Designing a nanobody against a bacterial BamE domain protein

The target was a bacterial protein containing an outer membrane protein assembly factor BamE domain, and the sequence used may represent just one domain of it.

Target sequence: MIACSRSFEHQPIGEGNVRMLVTAILLVGCAHVGSNFDATSLDWLREGTTKQEIQQKLGTPLRVGSDGGLPTWTYGYYEYRLFGDSNNKDLVLRFASDGTVKSWTFATTFPEEKKKLDPALQP

Starting nanobody (VHH) sequence: EVQLVESGGGLVQPGGSLRLSCVGSGRTLEGFYTGWYRQAPGQEPEFLARIDTGGSITYADSVKGRFTISRDLAKSTVYLQMDYLKPEDTAVYYCNAINTDEREFAWGQGTQVTVSS

The predicted pose of the binder on its target:
Amino acid sequence: MIACSRSFEHQPIGEGNVRMLVTAILLVGCAHVGSNFDATSLDWLREGTTKQEIQQKLGTPLRVGSDGGLPTWTYGYYEYRLFGDSNNKDLVLRFASDGTVKSWTFATTFPEEKKKLDPALQP
Amino acid sequence: EVQLVESGGGLVQPGGSLRLSCVGSGRTLEGFYTGWYRQAPGQEPEFLARIDTGGSITYADSVKGRFTISRDLAKSTVYLQMDYLKPEDTAVYYCNAINTDEREFAWGQGTQVTVSS
């Protein structure tokens, strides 16, 4: 368990803090669940990919589940900030009865990853 | 949605003990990751302890053996027992609760712990 992104640590005392005091004692604080798995490229992921290959590339899943009796694995990274934007991403893998990938869903709120998924997105 | 309120902070001498409480309302804490963090002035927040959704507990090395996290789901309360307190434990202590399935979370308001002779 480590602190989240460094966005709040670059806030200078003299400039960033003069504009506002709110009800909170701290300007920033962050917790997270999961590991920041590598989502820069998922091109290796396809129907038929094995659980061993997934674990070698992404490590241990955060969650193991079931969908209609077939196994699922979730890789997730969820940031929860005391103040500011909270971000998350997860990859849900659905397996066939033979233990290979049948389908998957990747979703993210991180701006750079959103831009990669849909380059037509405007800021 | 879940709301959290910490209590139990205060001034204590080195070597003393305190027990922090974090009371949740609005929903049961079942299904939530629940944990404690602290932040000293001028420092980054520090993870202390967490109970996972299945009940597994993790401690930061800096507090292992001195701090004990627990919870009572019937009372919607998470506790942090702090023993053998040192001046470097002086900080604001925050609890949190996180449900990743529902994308719901809360932080408490914080409670000050001061360890000074």
């Amino acid at each position: 368990m480590i602190a989240c992104s460094r966005s709040f640590e670059h806030q200078p005392i003299g400039e960033g803090n003069v504009r506002m005091l709110v009800t909170a004692i701290l300007l920033v604080g962050c917790a997270h669940v999961g590991s920041n798995f590598d989502a820069t490229s998922l091109d290796w992921l396809r129907e038929g990919t094995t659980k061993q290959e997934i674990q070698q590339k992404l490590g241990t899943p955060l969650r193991v589940g079931s969908d209609g009796g077939l196994p699922t694995w979730t890789y997730g990274y969820y940031e929860y900030r005391l103040f500011g934007d909270s971000n998350n991403k997860d990859l849900v893998l659905r397996f066939a009865s033979d233990g290979t990938v049948k389908s998957w869903t990747f979703a993210t709120t991180f701006p750079e990853e959103k831009k990669k998924l849909d380059p037509a997105l405007q800021p | 949605e879940v709301q959290l309120v910490e209590s139990g902070g205060g001034l204590v001498q080195p070597g003393g003990s305190l027990r922090l409480s974090c009371v949740g309302s609005g929903r049961t804490l079942e299904g939530f990751y629940t944990g404690w963090y602290r932040q000293a002035p001028g420092q980054e927040p520090e993870f202390l302890a967490r109970i996972d959704t299945g009940g597994s507990i993790t401690y930061a090395d800096s507090v292992k053996g001195r701090f004990t996290i627990s919870r009572d789901l019937a009372k919607s309360t998470v506790y942090l027992q702090m023993d053998y307190l040192k001046p470097e434990d002086t900080a604001v202590y925050y609890c949190n609760a996180i449900n990743t399935d529902e994308r719901e979370f809360a932080w408490g308001q914080g409670t000050q712990v001061t360890v000074s002779s």

The target site lay mostly on strands, comprising C30 to V33, L62, R63, Y78, Y80, R81, N88, D90 and A107, with M1, R6, L27 to G29 and L82 in loops. It thus mixed small nonpolar side chains with aromatic rings and charges. Residues are numbered sequentially along each chain, without an antibody scheme.

Every structure and every verdict on binding here came from computation, with no experimental measurement behind it. Each step made one or more swaps in the baseline, meaning the best design so far. The first baseline was the starting nanobody, which could not be placed on the target with confidence.

Step 1. The swap Y33F, in the binder's CDR1, came out behind in the prediction and was dropped. It kept the aromatic ring and removed only the hydroxyl. Neither version had a dependable pose, so no contact could account for the difference.

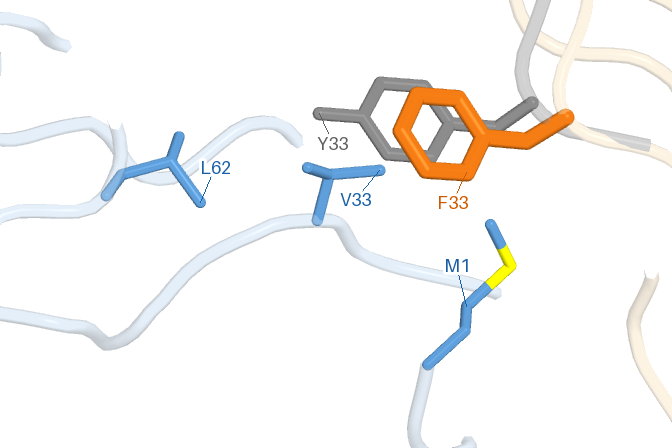
Binder swap Y33F with target M1, V33 and L62; close-ups show the old side chain in gray, the new one in orange and target residues in blue. Here and below, any dashes link polar atoms that lie close in one sampled model; the text counts only contacts that most of the models share.

Step 2. With F105Y in CDR3, predicted affinity fell, and the starting design remained the baseline. This was the opposite chemical change, adding a hydroxyl to a nonpolar ring. The binder's placement was again uncertain before and after, leaving the loss unexplained.

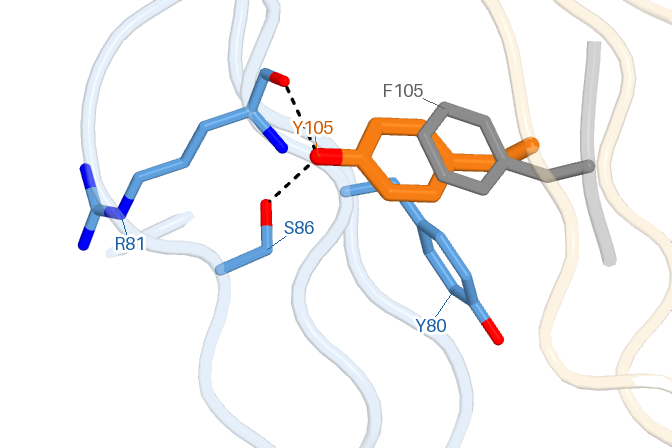
Binder swap F105Y with target Y80, R81 and S86.

Step 3. The CDR3 swaps D101Y and R103K together raised predicted affinity, and both entered the baseline. A credible pose emerged where there had been none: binder Y101 rested against target R63, and binder K103 formed a salt bridge with target D90. An aromatic ring can lie along an arginine side chain, while lysine complements an aspartate's negative charge. Both pairings made chemical sense, but the gain could not be assigned to either swap alone.

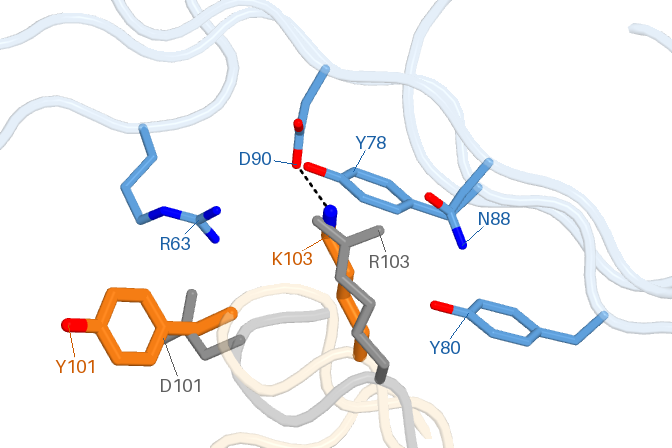
Binder swaps D101Y and R103K with target R63, Y78, Y80, N88 and D90.

Step 4. Y33D in CDR1 came out far behind in the prediction and was discarded. The binder's tyrosine had packed against target V33, whereas the aspartate variant had no reliable pose. A short, charged side chain was probably a poor replacement for a broad ring beside a nonpolar valine.

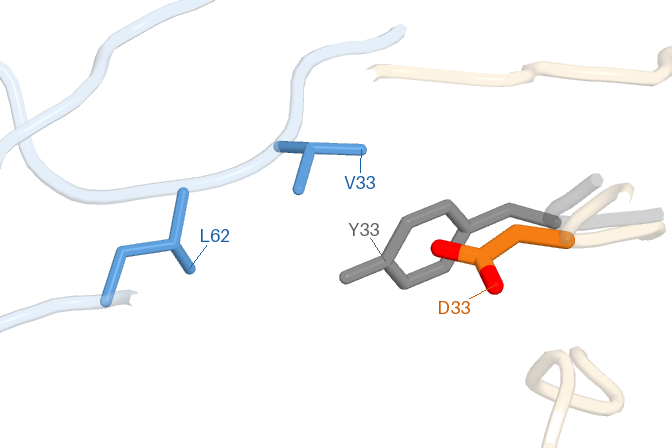
Binder swap Y33D with target V33 and L62.

Step 5. After T100I in CDR3, predicted affinity fell sharply, so threonine stayed. Binder T100 had nestled against target V33 and Y78 while hydrogen bonding to target R63. Isoleucine has similar branching but is larger and lacks the hydroxyl. Losing that polar group may have mattered, although the variant was too uncertainly placed to show which contacts survived.

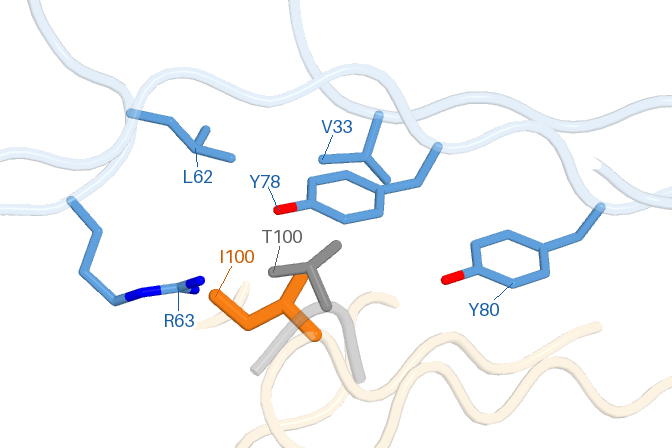
Binder swap T100I, laid onto the earlier design's pose, with target V33, R63 and Y78.

Step 6. Y33M in CDR1 put the design far behind in the prediction, and the baseline held. The binder's ring had lain against target V33, but with methionine no trustworthy pose remained. Since methionine is itself sizeable and nonpolar, hydrophobic character alone seemed insufficient here.

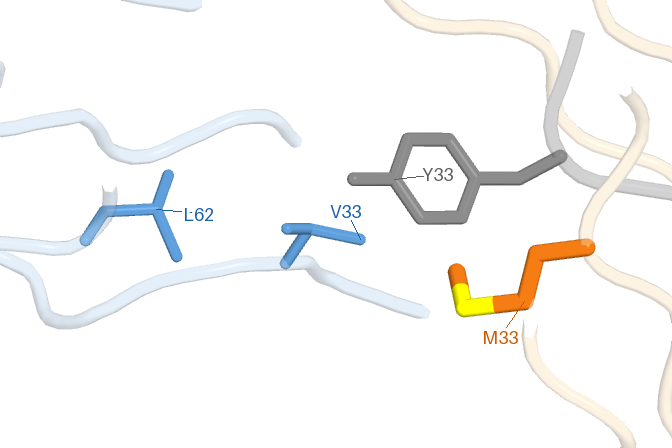
Binder swap Y33M with target V33 and L62.

Step 7. With G54D in CDR2, predicted affinity rose, and the swap joined D101Y and R103K in the baseline. Neither glycine nor aspartate made a consistent contact with the target, so direct interactions did not explain the gain. Aspartate adds negative charge and restricts the backbone more than glycine does, which left an indirect effect possible but unproven.

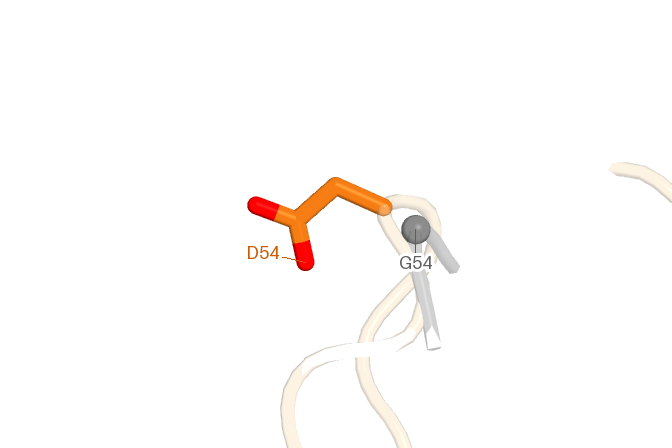
Binder swap G54D, with no target residue near enough to be drawn.

Step 8. Y33M in CDR1 and F105I in CDR3 together came out far behind in the prediction, and neither was kept. Binder Y33 had contacted target V33, and binder F105 had leaned on target Y80 and S86. Without the two rings, the nanobody could not be positioned reliably. Y33M had already caused a large loss alone, so this step said little about isoleucine at 105.

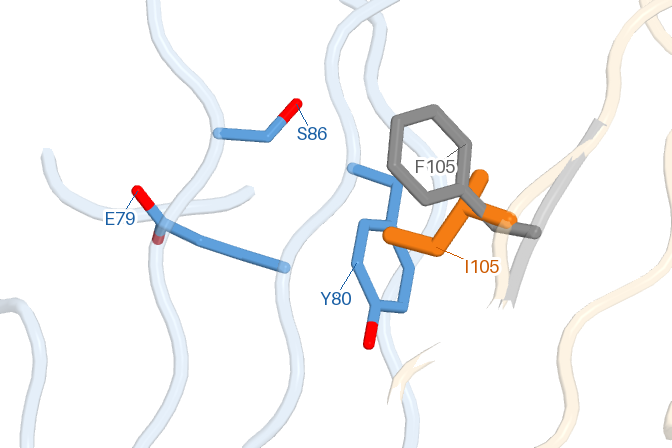
Binder swap F105I, laid onto the earlier design's pose, with target E79, Y80 and S86.

Step 9. T100G in CDR3 lowered predicted affinity steeply and was set aside. Glycine removed the side chain that had touched target V33 and Y78 and hydrogen bonded to target R63, and the pose became uncertain. The missing interactions, perhaps along with a looser loop, were a plausible cause.

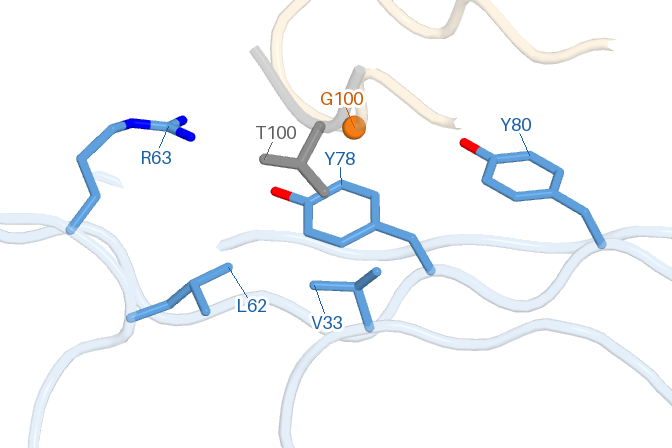
Binder swap T100G, laid onto the earlier design's pose, with target V33, R63 and Y78.

Step 10. T100I, now made on the baseline carrying G54D, again finished far behind in the prediction and was dropped. This time the variant had an interpretable pose. Binder I100 still packed against target V33 and Y78, but the hydrogen bond to target R63 was gone. That comparison suggested that packing could not make up for threonine's hydroxyl, though the extra bulk may also have contributed.

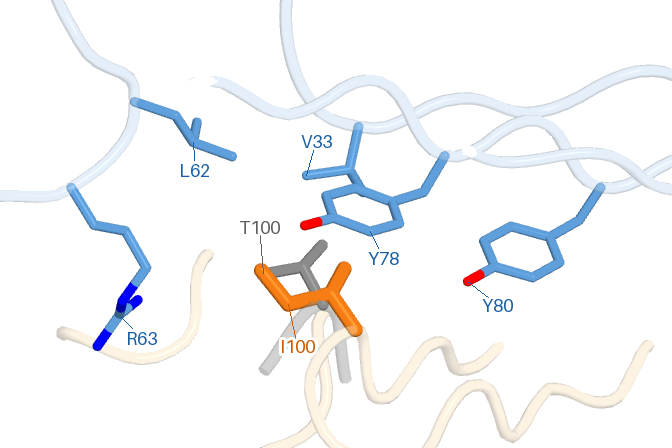
Binder swap T100I with target V33, L62, R63, Y78 and Y80.

Step 11. T58M in CDR2 left predicted affinity about level and was not adopted. The binder's threonine had no persistent target contact, while the longer methionine reached target M1. An added nonpolar contact therefore did not necessarily improve the design, perhaps because a residue at a chain's end offers little firm surface.

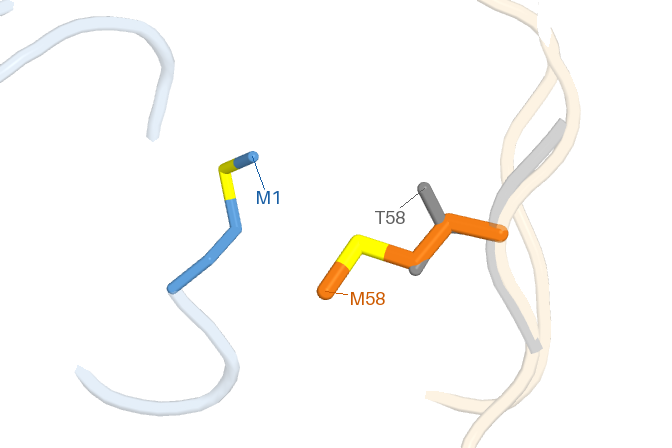
Binder swap T58M with target M1.

Step 12. With Y33V in the binder's CDR1, predicted affinity fell a long way, and tyrosine was retained. Its packing against the target's V33 gave way to an unresolved pose. Valine is nonpolar but short and branched, and it probably could not fill the space that the ring had occupied.

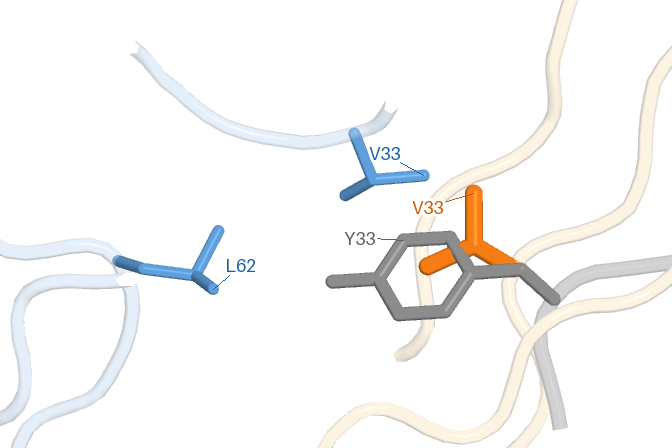
Binder swap Y33V with the target's V33 and L62.

Step 13. Y101L in CDR3 came out roughly even in the prediction, so the baseline kept Y101. Leucine lay against target R63 just as tyrosine had. Arginine has a hydrocarbon stem as well as a charged tip, and an uncharged packing partner appeared sufficient here, with no clear need for a ring or a hydroxyl.

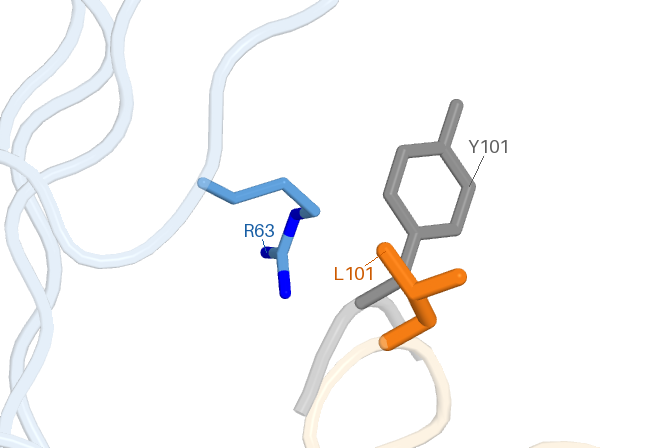
Binder swap Y101L with target R63.

Step 14. R50G in CDR2 brought a large fall in predicted affinity and was discarded. Binder R50 had donated a hydrogen bond to the backbone of target H32, whereas the glycine variant lacked a convincing pose. Arginine's long side chain likely helped locate the binder on that strand, and glycine offered nothing with comparable reach.

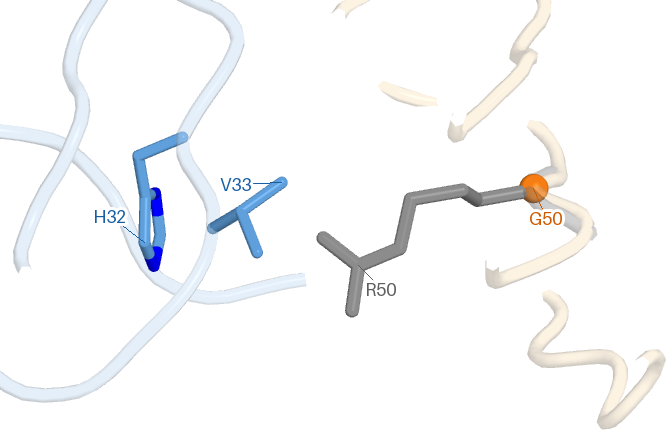
Binder swap R50G, laid onto the earlier design's pose, with target H32 and V33.

Step 15. T100N in CDR3 landed far behind in the prediction, leaving the baseline unchanged. Threonine's packing with target V33 and Y78 and its hydrogen bond to target R63 were replaced by an uncertain placement. Asparagine can also form hydrogen bonds, so polarity alone seemed inadequate. The position appeared to need a polar group held on threonine's particular compact shape.

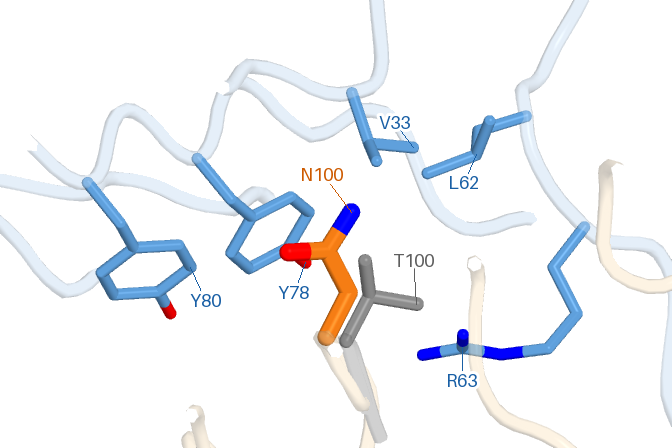
Binder swap T100N, laid onto the earlier design's pose, with target V33, R63 and Y78.

Step 16. When Y33T in CDR1 was paired with T58W in CDR2, predicted affinity fell heavily, and both were dropped. Binder Y33 had touched target V33, binder T58 had lacked a regular partner, and the double variant could not be placed dependably. Losing the tyrosine fitted the earlier results at 33, but a penalty from the bulky tryptophan could not be excluded.

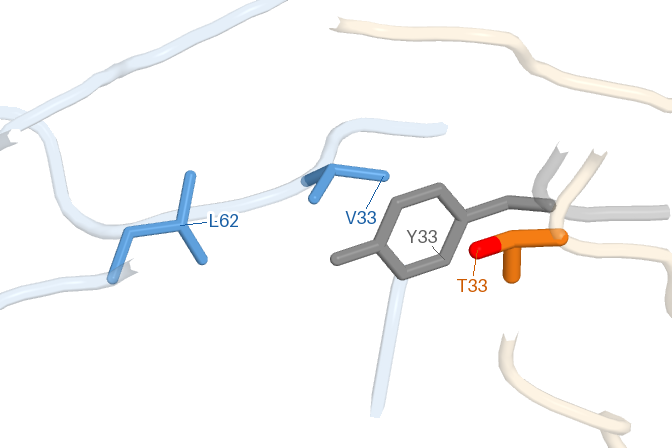
Binder swap Y33T with target V33 and L62.

Step 17. F105G in CDR3 came out ahead in the prediction and was carried into the baseline. Phenylalanine had packed against target Y80 and S86, while glycine only grazed Y80. Elsewhere, binder K103 and E104 gained backbone hydrogen bonds to target Y80, and binder I98 gained packing with target H32, although binder W107 lost its hydrogen bond to the backbone of target R81. Removing the ring, or freeing the backbone, may have let CDR3 settle more closely along the target strand.

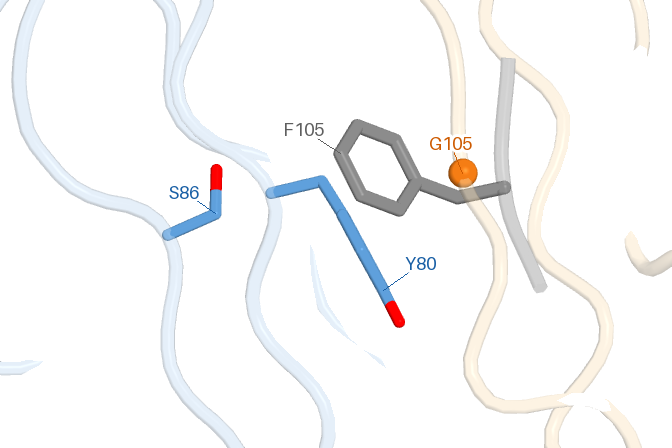
Binder swap F105G with target Y80 and S86.

Step 18. With I98W in CDR3, predicted affinity fell sharply, and isoleucine stayed. Binder I98 had been tucked among target A31, H32, V33 and Y80, but the tryptophan variant had no secure pose. Its large, rigid ring system was probably too much for a space that isoleucine already filled.

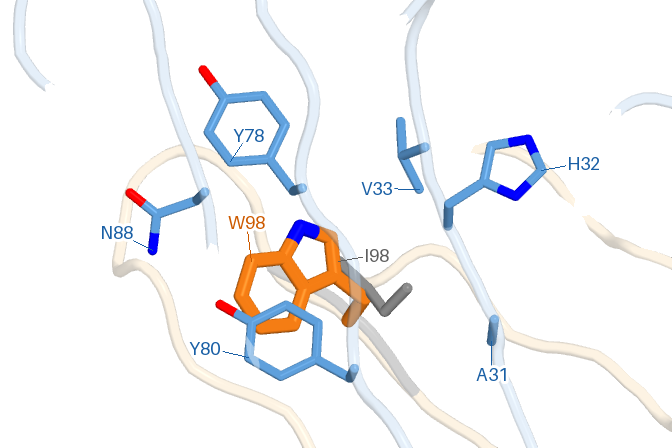
Binder swap I98W, laid onto the earlier design's pose, with target A31, H32, V33 and Y80.

The best design overall came from step 17 and carried G54D, D101Y, R103K and F105G. It finished far ahead of the starting nanobody in the prediction, though confidence in its modelled interface was only moderate.

Final sequence: EVQLVESGGGLVQPGGSLRLSCVGSGRTLEGFYTGWYRQAPGQEPEFLARIDTDGSITYADSVKGRFTISRDLAKSTVYLQMDYLKPEDTAVYYCNAINTYEKEGAWGQGTQVTVSS

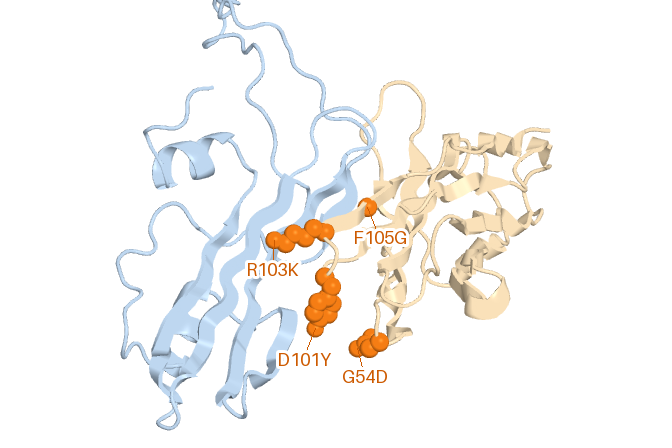
The whole final complex, with the target in pale blue, the binder in pale orange and side chains that differ from the start as orange spheres.

The predictions favored a binder fitted closely to the target strands around A31 to V33 and Y78 to R81. On the binder, this meant tyrosine at 33, a moderately sized nonpolar isoleucine at 98, arginine at 50 reaching the backbone of target H32, and threonine at 100 combining packing with a hydrogen bond to target R63. Binder position 101 accepted either tyrosine or leucine against that same arginine, while lysine at 103 paired with target D90, although its separate benefit was never isolated. Glycine was favored at binder position 105, accompanied by backbone hydrogen bonds from its neighbors to target Y80, and aspartate at 54 helped for reasons the contacts did not reveal.

The binder's framework also carried part of the modelled interface. Its W107 lay against target G29 to A31, R81 and L82 and hydrogen bonded to the backbone of target Y80, and its E44 formed a salt bridge with target R6. Binder Y37, P45, F47 and Y94, along with N96 in CDR3, added packing, but none of these positions was varied.

The changes to avoid, on these predictions, were replacing binder Y33 or T100 even with similar residues, stripping away the R50 side chain, and putting a bulky ring at 98. The favored design kept those side chains in place and left position 105 small and flexible.